# Designing an antibody against UPF0235 protein KDA68_10360

The target is KDA68_10360, a UPF0235 family protein from a Planctomycetaceae bacterium, and its sequence here may cover just one domain. Its binding site is a mostly helical surface, flanked by loops, that mixes hydrophobic and basic residues.

Target sequence: MSDLPPYLEAHPDGVLVTVQARAGGSRNAITETQGDALKMMVTQVPEKGKANKVLCEVLARGLGLRKSQVELISGETSPRKKFLIRGTTVDELALRLASN

Starting antibody Fv: VH: EVQLLESGGGLVQPGGSLRLSCAASGFNIIDEWMMWVRQAPGKGLEWVSGIAFFNSFAVYADSVKGRFTISRDNSKNTLYLQMNSLRAEDTAVYYCAYDPVVFIDPGDIDIWGQGTMVTVSS VL: DIQMTQSPSTLSASVGDRVTITCRASQSIDDDLAWYQQKPGKAPKLLIYKADNLASGVPSRFSGSGSGTEFTLTISSLQPDDFATYYCQQDEYGITFGQGTKVEIK

Computed backbone of the complex, before any changes:
Amino acid sequence: MSDLPPYLEAHPDGVLVTVQARAGGSRNAITETQGDALKMMVTQVPEKGKANKVLCEVLARGLGLRKSQVELISGETSPRKKFLIRGTTVDELALRLASN
Amino acid sequence: EVQLLESGGGLVQPGGSLRLSCAASGFNIIDEWMMWVRQAPGKGLEWVSGIAFFNSFAVYADSVKGRFTISRDNSKNTLYLQMNSLRAEDTAVYYCAYDPVVFIDPGDIDIWGQGTMVTVSS
Amino acid sequence: DIQMTQSPSTLSASVGDRVTITCRASQSIDDDLAWYQQKPGKAPKLLIYKADNLASGVPSRFSGSGSGTEFTLTISSLQPDDFATYYCQQDEYGITFGQGTKVEIK
Repeated sequence: MSDLPPYLEAHPDGVLVTVQARAGGSRNAITETQGDALKMMVTQVPEKGKANKVLCEVLARGLGLRKSQVELISGETSPRKKFLIRGTTVDELALRLASN
Repeated sequence: EVQLLESGGGLVQPGGSLRLSCAASGFNIIDEWMMWVRQAPGKGLEWVSGIAFFNSFAVYADSVKGRFTISRDNSKNTLYLQMNSLRAEDTAVYYCAYDPVVFIDPGDIDIWGQGTMVTVSS
Repeated sequence: DIQMTQSPSTLSASVGDRVTITCRASQSIDDDLAWYQQKPGKAPKLLIYKADNLASGVPSRFSGSGSGTEFTLTISSLQPDDFATYYCQQDEYGITFGQGTKVEIK
């Protein structure tokens, strides 16, 4: 089978992704895919959900998904967040995260 | 300064193929959500395809899916659109464009090339 | 599939007029709407992003408003440089453009 990232969990509607986020950074990026969380950075400061919306956009544009597939499920005010990515599987998403 | 320069357009018969190129300068295309947008003569804008900046995964409009392939060569800083099984309705000016996601706040298509004309006609 | 419908399709106006263009989405797109200006023979130019944010270098006579399904581009006092075609664009459900609104000199 394979060593699937531990931050990917199957969900009835797709895949739950655990993200460790840093707001107010120097760039918008997926910064690390190896570990117990997907590490991400956004330039937007954490206020009124703006950083969370940018994280959704970075996931969508970075991984070739539509924005509507990506939803923040928990951690709105926390740097550790869970996103639901609809319309995909753990195996498919793991492949997208390994391709760079 | 940032520039995008499309090339490879021309006249082709229905069922034919063309490959468009978009040479980028002033930035690295691996860092950005690069895309193709087209405009038929006298008509509006239509998004055609984009390429993900993290994993190079391609996304296509339904109208071109299965016929067009977007790709890039990071060593040449060049984006490509391979167009196969061309139809008359593919006749358009094709623009290369990008949304500056990685180093600027995302949310808009801010940079466009000059366009290259593709004509599909008998 | 999401449809973006602009109105009017064509608008005749004089320099100094207040111009309003409407864009309606077939389903909610929150604030993920941009406005572009395009002149003949030129590439589109970004005017407004995220419904109401003015892009860099765009004159303050341009403004955007709306959220959900209905959005408006306003030019407070039309200038000669503003005769062009305007497009709205959403990117919540992939990228889709409206059909365009041509602003012509009266």

The site centers on target residues R61 to S68, with R27 to T33, K53 to V58 and R96 to N100 nearby. Antibody residues carry H: or L: for the heavy or light chain, and target residues have no prefix. Numbering is sequential along each chain. All structures and binding effects here are computed, and none is measured. Each mutant is made from and compared with the reference, the best design so far.

## CDR-H3 and CDR-L3

In H:D105→T + L:Y93→K, the aspartate only grazes T43 and Q44, while the tyrosine packs on S68. Predicted binding is reduced. H:T105 has no stable contact, L:K93 lies against R66, and CDR-H2 loses backbone hydrogen bonds to R61 and G62. A lysine beside an arginine may be a poor match.

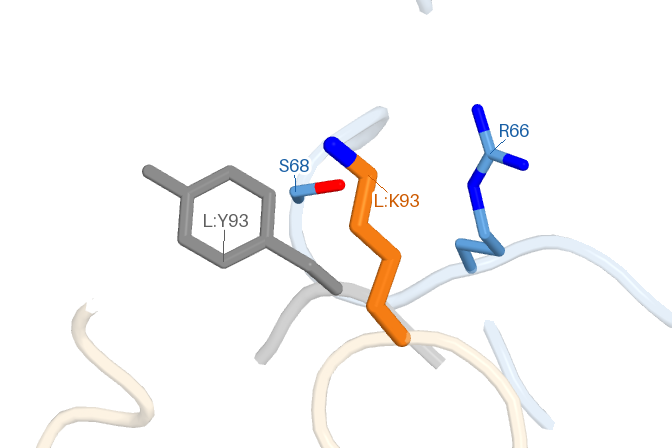
L:Y93→K near R66 and S68, with the old side chain gray, the new one orange and target residues blue. The close-ups each come from a single predicted structure, whose polar contacts are dashed; the description keeps to bonds found in a majority of the models.

H:F103→L + L:G94→S replaces a phenylalanine resting on R27 and a glycine that brushes R66. The pair is predicted to impair binding. Neither new residue makes a firm contact. H:D31 gains a salt bridge to R27 and L:Y93 reaches L65 and R66, but these apparently do not offset lost contacts with L63, G64 and S68.

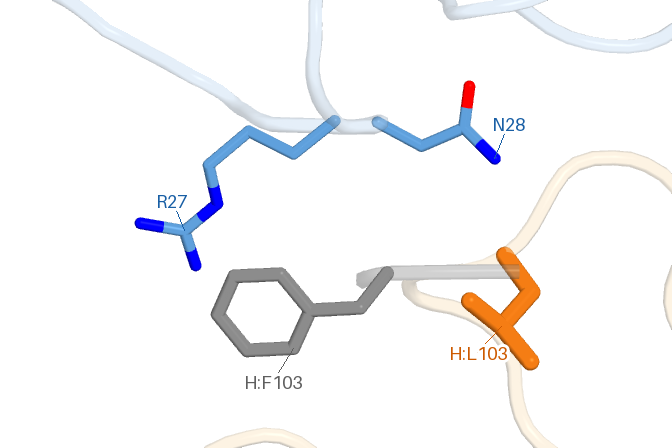
H:F103→L beside R27 and N28.

## CDR-H2 and the surrounding loops

H:F54 packs among I30, T33, G62, L63 and L97, and H:N55 hydrogen-bonds to the backbone of G62, L63 and R96. Changing both, along with the R27 contact, in H:F54→A + H:N55→R + H:F103→L is predicted to be severely damaging. The antibody no longer has a reliable modelled position. Alanine probably underfills the hydrophobic patch, and arginine is long for such close backbone contacts.

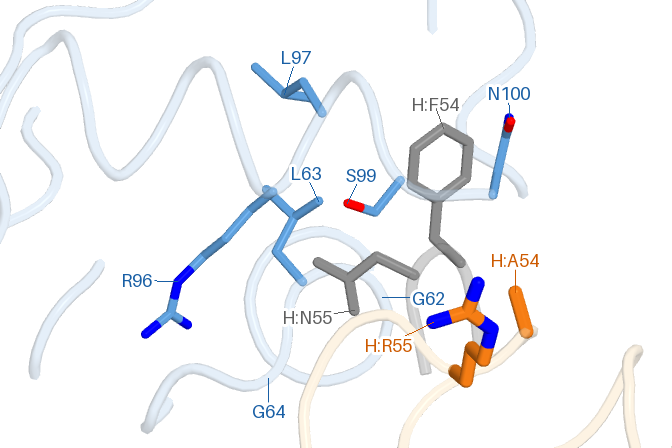
H:F54→A + H:N55→R overlaid on the reference pose, near G62, L63, R96 and L97.

H:A52→K + L:G94→E puts charges in place of an alanine against L63 and the glycine near R66. Predicted binding is greatly reduced, and the arrangement of the complex becomes uncertain. Lysine may be too large and polar for the space beside L63.

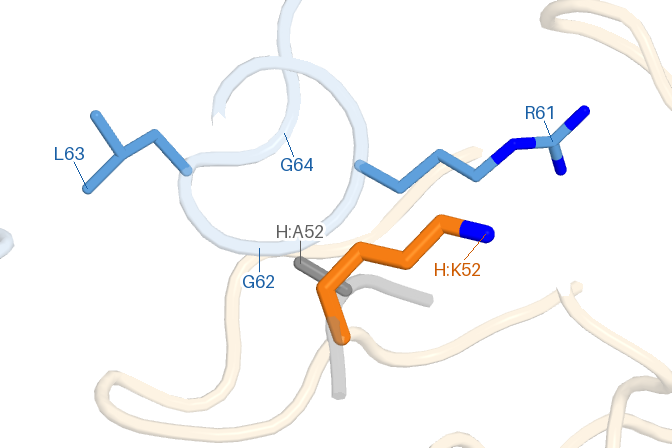
H:A52→K with R61, G62, L63 and G64.

H:V101→L + H:P106→S alters a valine whose backbone bonds to N28 and a proline packed on V54 and E57. This mutant is predicted to be deleterious. The H:L101 backbone bonds to K67 instead, H:S106 makes no lasting contact, and neighboring residues change partners. Losing the rigid proline may help CDR-H3 rearrange.

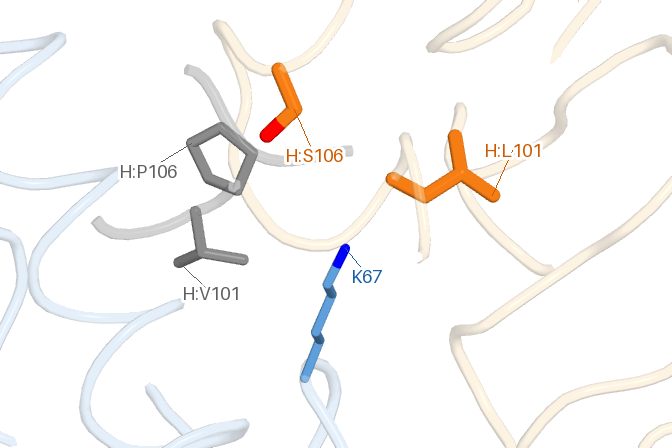
H:V101→L + H:P106→S near K67, with the reference antibody overlaid on the new pose.

H:F54→L + L:D91→P changes the ring in the hydrophobic patch and an aspartate that forms salt bridges with R61 and K67. The combination is predicted to impair binding severely, leaving no credible docking. Proline cannot pair with those charges and leucine lacks the broad aromatic face, so either could be responsible.

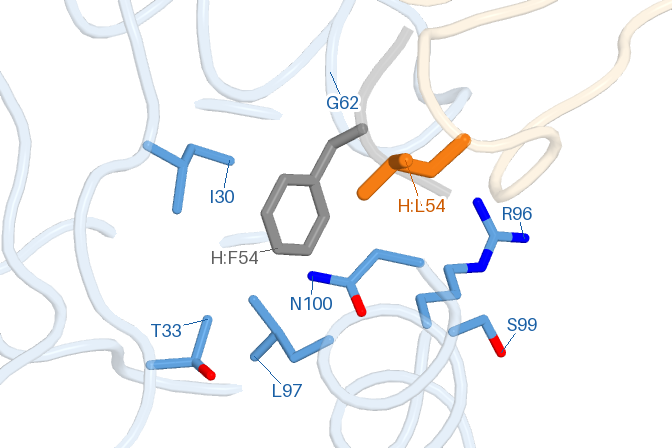
H:F54→L overlaid on the reference pose, near I30, T33, G62 and L97.

H:A52→E + H:F54→L + L:E92→F affects the L63 contact, the hydrophobic patch and a glutamate whose backbone bonds to S68. It is predicted to be strongly deleterious, and the binding mode is unresolved. Like lysine, glutamate may crowd L63, though the other mutations could matter as much.

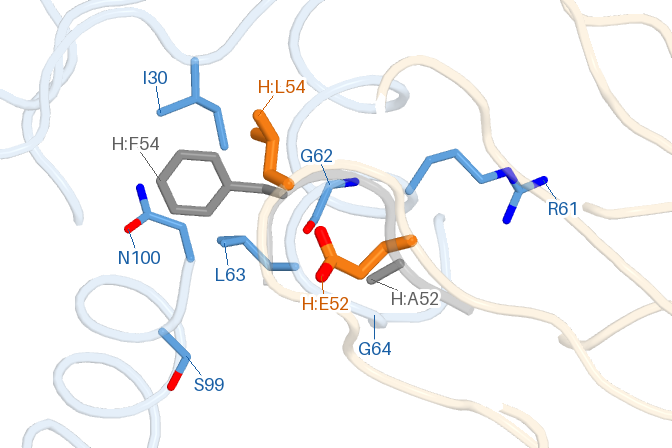
H:F54→L + H:A52→E overlaid on the reference pose, near I30, R61, G62 and L63.

## Contacts with the basic side chains

H:F57 packs on R96, H:F103 rests on R27, and L:D30 pairs with K53. With H:F57→L + H:F103→D + L:D30→N, predicted binding is reduced. Leucine still reaches R96, but the other new residues find no steady partner, and backbone bonds to R61 and N28 disappear. These scattered losses likely outweigh the new packing of H:I104 on V54.

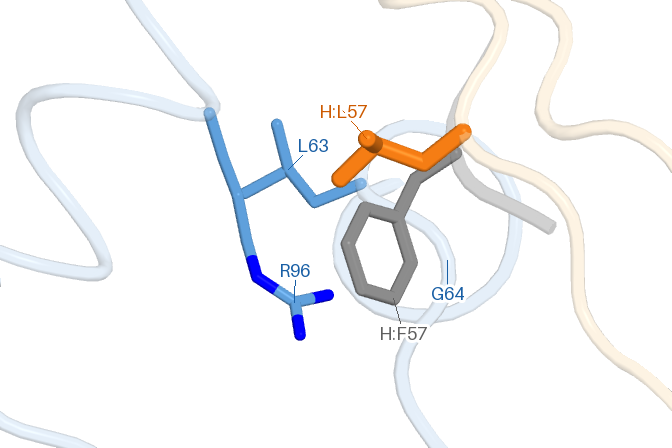
H:F57→L with L63, G64 and R96.

H:W33→D + H:F53→S + L:K50→N removes a tryptophan on R61, a phenylalanine covering V58, R61 and G62, and a lysine that pairs with E57 but sits close to K53 and K67. The set is predicted to be damaging. H:D33 forms a salt bridge with R61, while H:S53 merely skims R27, L:N50 loses touch with the target, and H:F54 loses its backbone bond to G62. Charge pairing seems not to make up for the missing aromatic packing.

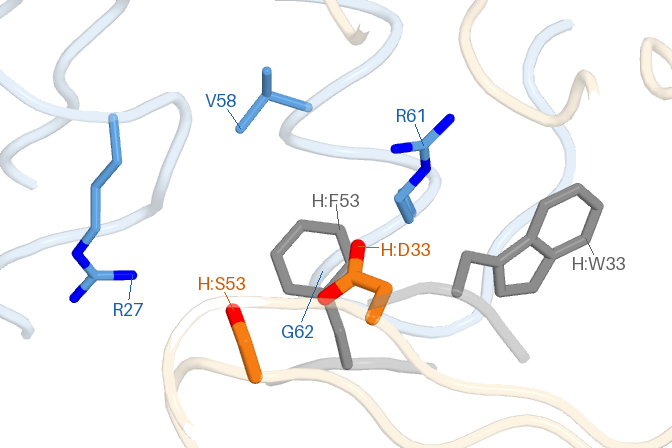
H:F53→S + H:W33→D with R27, V58, R61 and G62.

## The hydrophobic patch and the G64–S68 stretch

H:F54→P + L:E92→L again changes the ring between I30 and L97 and the residue bonded to S68. It is predicted to impair binding. The antibody shifts, proline keeps only a faint contact with N100, and H:F53 loses its hold on V58 and the R61 backbone. L:L92 retains the S68 bonds and packs on K67 and S68, which points to the vacated patch as the likelier cause.

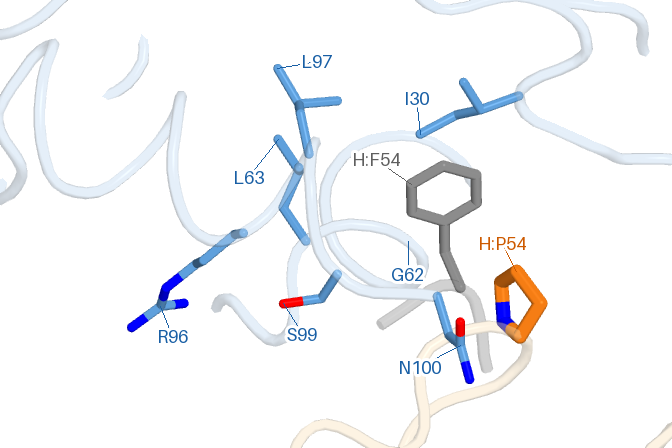
H:F54→P with I30, G62, L63 and L97.

H:V101→T + H:V102→G + L:G94→W replaces valines that bond to N28 through their backbones and the glycine at the edge of R66. The mutant is predicted to be beneficial and becomes the reference. L:W94 packs along G64, L65 and R66, and L:E92 adds a backbone bond to K67. H:T101 keeps its N28 bond, but H:G102 is only loosely in contact, and the H:F103 contact with R27 and the L:D30 bridge to K53 are lost. The tryptophan plausibly supplies the gain, covering surface that serine and glutamate could not, although it is never changed alone.

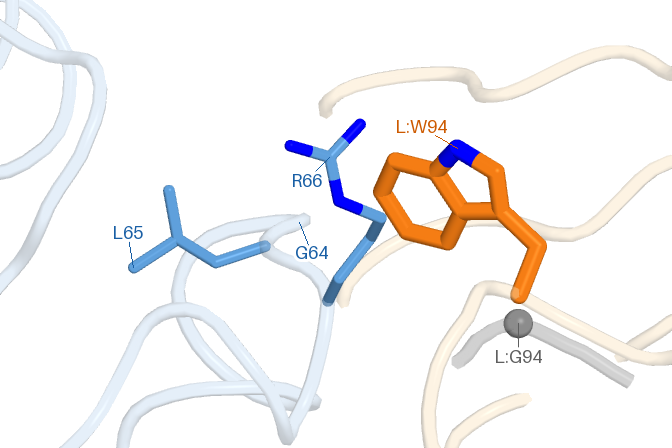
L:G94→W beside G64, L65 and R66.

## Around R61 and CDR-L3

H:W33→E + H:F53→E substitutes acids for the aromatic residues packed on R61. Predicted binding is sharply reduced, and no dependable complex emerges. Although glutamate complements arginine in charge, it probably cannot replace the rings' packing on R61, V58 and G62.

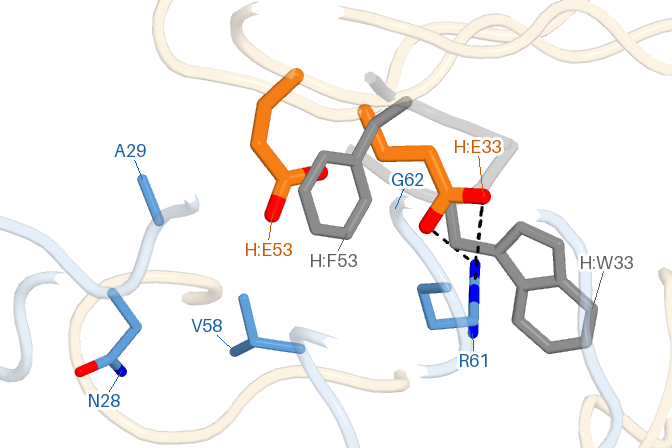
H:F53→E + H:W33→E with V58, R61 and G62.

In the current reference, H:F103 has no persistent contact, while L:E92 bonds to the K67 and S68 backbone and packs on S68. H:F103→Q + L:E92→L is predicted to be advantageous, and both mutations are carried forward. Glutamine also stays clear of the target, and H:T101 loses its N28 bond. Leucine keeps the backbone-to-backbone bonds and adds packing on K67, perhaps using the nonpolar stem of that lysine. This fits the idea that H:P54 was the problem in the earlier mutant containing L:L92.

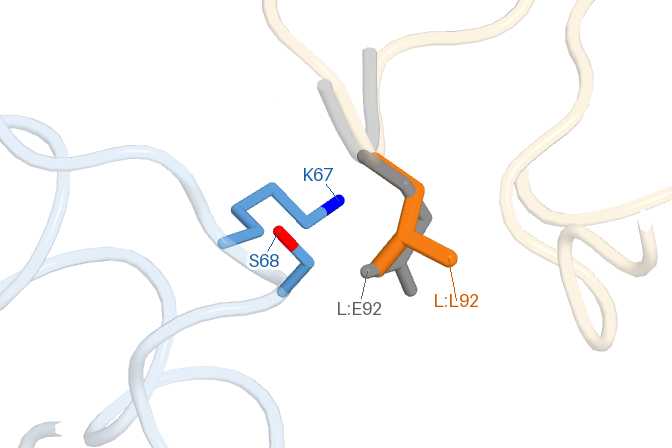
L:E92→L with K67 and S68.

H:A52→K + H:D99→E lengthens both the alanine against L63 and an aspartate that now forms a salt bridge with R61. The pair is predicted to be highly damaging, with no trustworthy placement of the antibody. H:D99→E preserves charge, so suspicion falls again on a large, charged side chain at H:52.

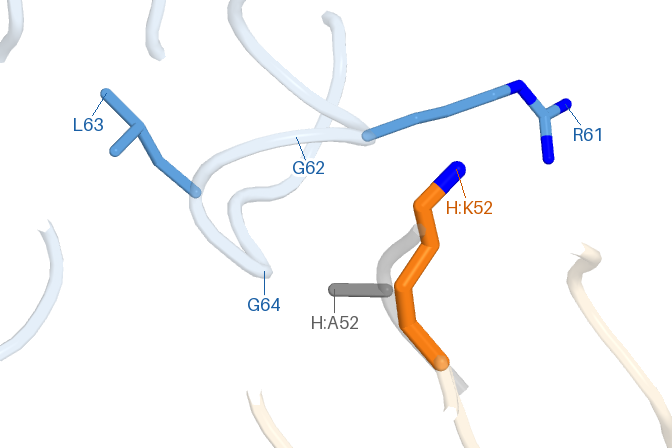
H:A52→K with R61, G62, L63 and G64.

H:F54→L + L:Y93→P changes the ring in the hydrophobic patch, which now also touches N100, and the tyrosine on S68. Predicted binding is much reduced, and the docking is uncertain. Every mutant containing H:L54 behaves this way, suggesting that hydrophobicity alone is insufficient there. Proline may also distort CDR-L3.

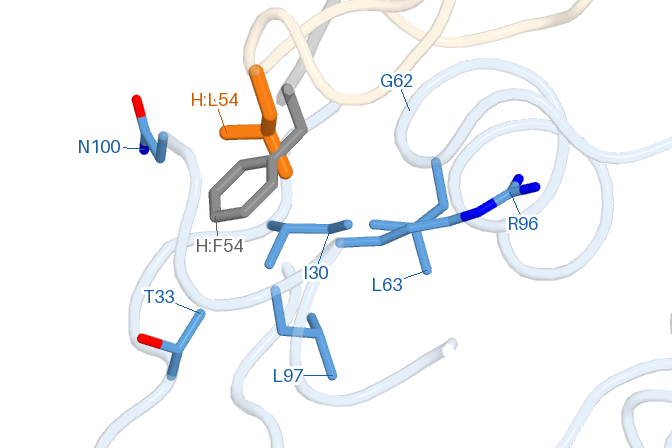
H:F54→L overlaid on the reference pose, near I30, T33, L63, L97 and N100.

H:W33→N + L:Y93→R replaces the tryptophan on R61 and the tyrosine on S68. This is predicted to be strongly deleterious, and the model cannot place the antibody reliably. Asparagine offers R61 little packing surface, and the new arginine could be repelled by R66.

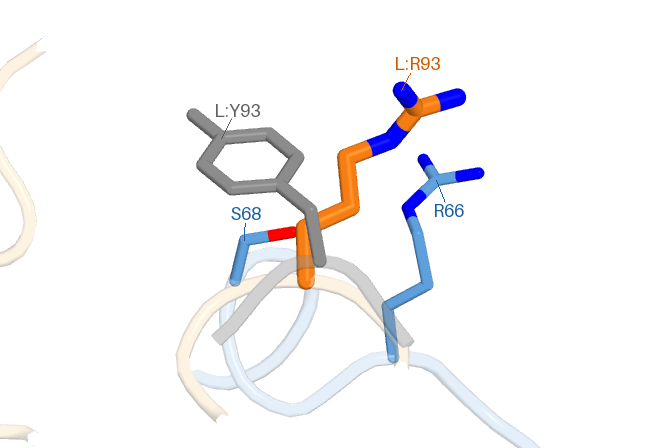
L:Y93→R overlaid on the reference pose, near R66 and S68.

H:W33→F + L:Y93→E changes the same contacts with R61 and S68. Predicted binding is improved, and the mutant becomes the reference. Phenylalanine keeps a ring on R61, while glutamate forms a salt bridge with R66 and a hydrogen bond with S68. Together with the lysine and arginine mutants, this suggests that negative charge suits L:93, though the two mutations' shares cannot be separated.

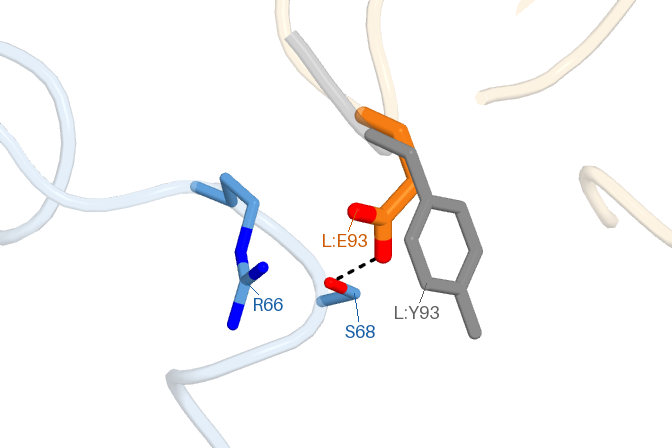
L:Y93→E with R66 and S68.

## What the target favors

The best design overall carries H:W33→F + H:V101→T + H:V102→G + H:F103→Q + L:E92→L + L:Y93→E + L:G94→W. Its predicted binding is greatly improved over the start, and its interface is modelled with confidence.

Final antibody Fv: VH: EVQLLESGGGLVQPGGSLRLSCAASGFNIIDEFMMWVRQAPGKGLEWVSGIAFFNSFAVYADSVKGRFTISRDNSKNTLYLQMNSLRAEDTAVYYCAYDPTGQIDPGDIDIWGQGTMVTVSS VL: DIQMTQSPSTLSASVGDRVTITCRASQSIDDDLAWYQQKPGKAPKLLIYKADNLASGVPSRFSGSGSGTEFTLTISSLQPDDFATYYCQQDLEWITFGQGTKVEIK

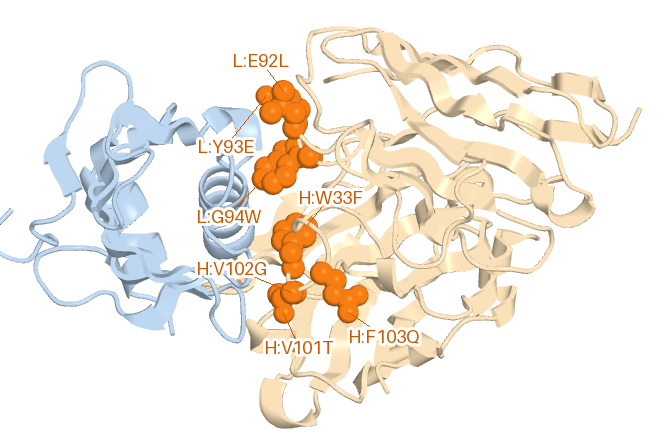
The final complex, with the target pale blue, the antibody pale orange and side chains that differ from the start as orange spheres.

CDR-H2 and CDR-L3 carry most of the modelled interface, while CDR-H3 ends with no steady contact. Since mutations always come in groups, preferences at single positions are inferences.

On the heavy chain, the predictions favor phenylalanine at H:54 for the patch around I30, L63 and L97, and aromatic rings at H:33 and H:53 against R61. They favor a small H:A52 beside L63, with H:N55 retained for backbone hydrogen bonds and H:F57 for packing on R96.

On the light chain, they favor acids facing basic residues: L:D31 at K53, L:D32 at K67, L:D91 at R61 and K67, and L:E93 at R66. Packing comes from leucine at L:92, which preserves backbone bonds to K67 and S68, and from tryptophan at L:94 along G64 to R66.

The predictions argue against large charged residues at H:52, smaller replacements for H:F54, polar substitutes for the rings on R61, positive charge at L:93, and proline at L:91 or L:93.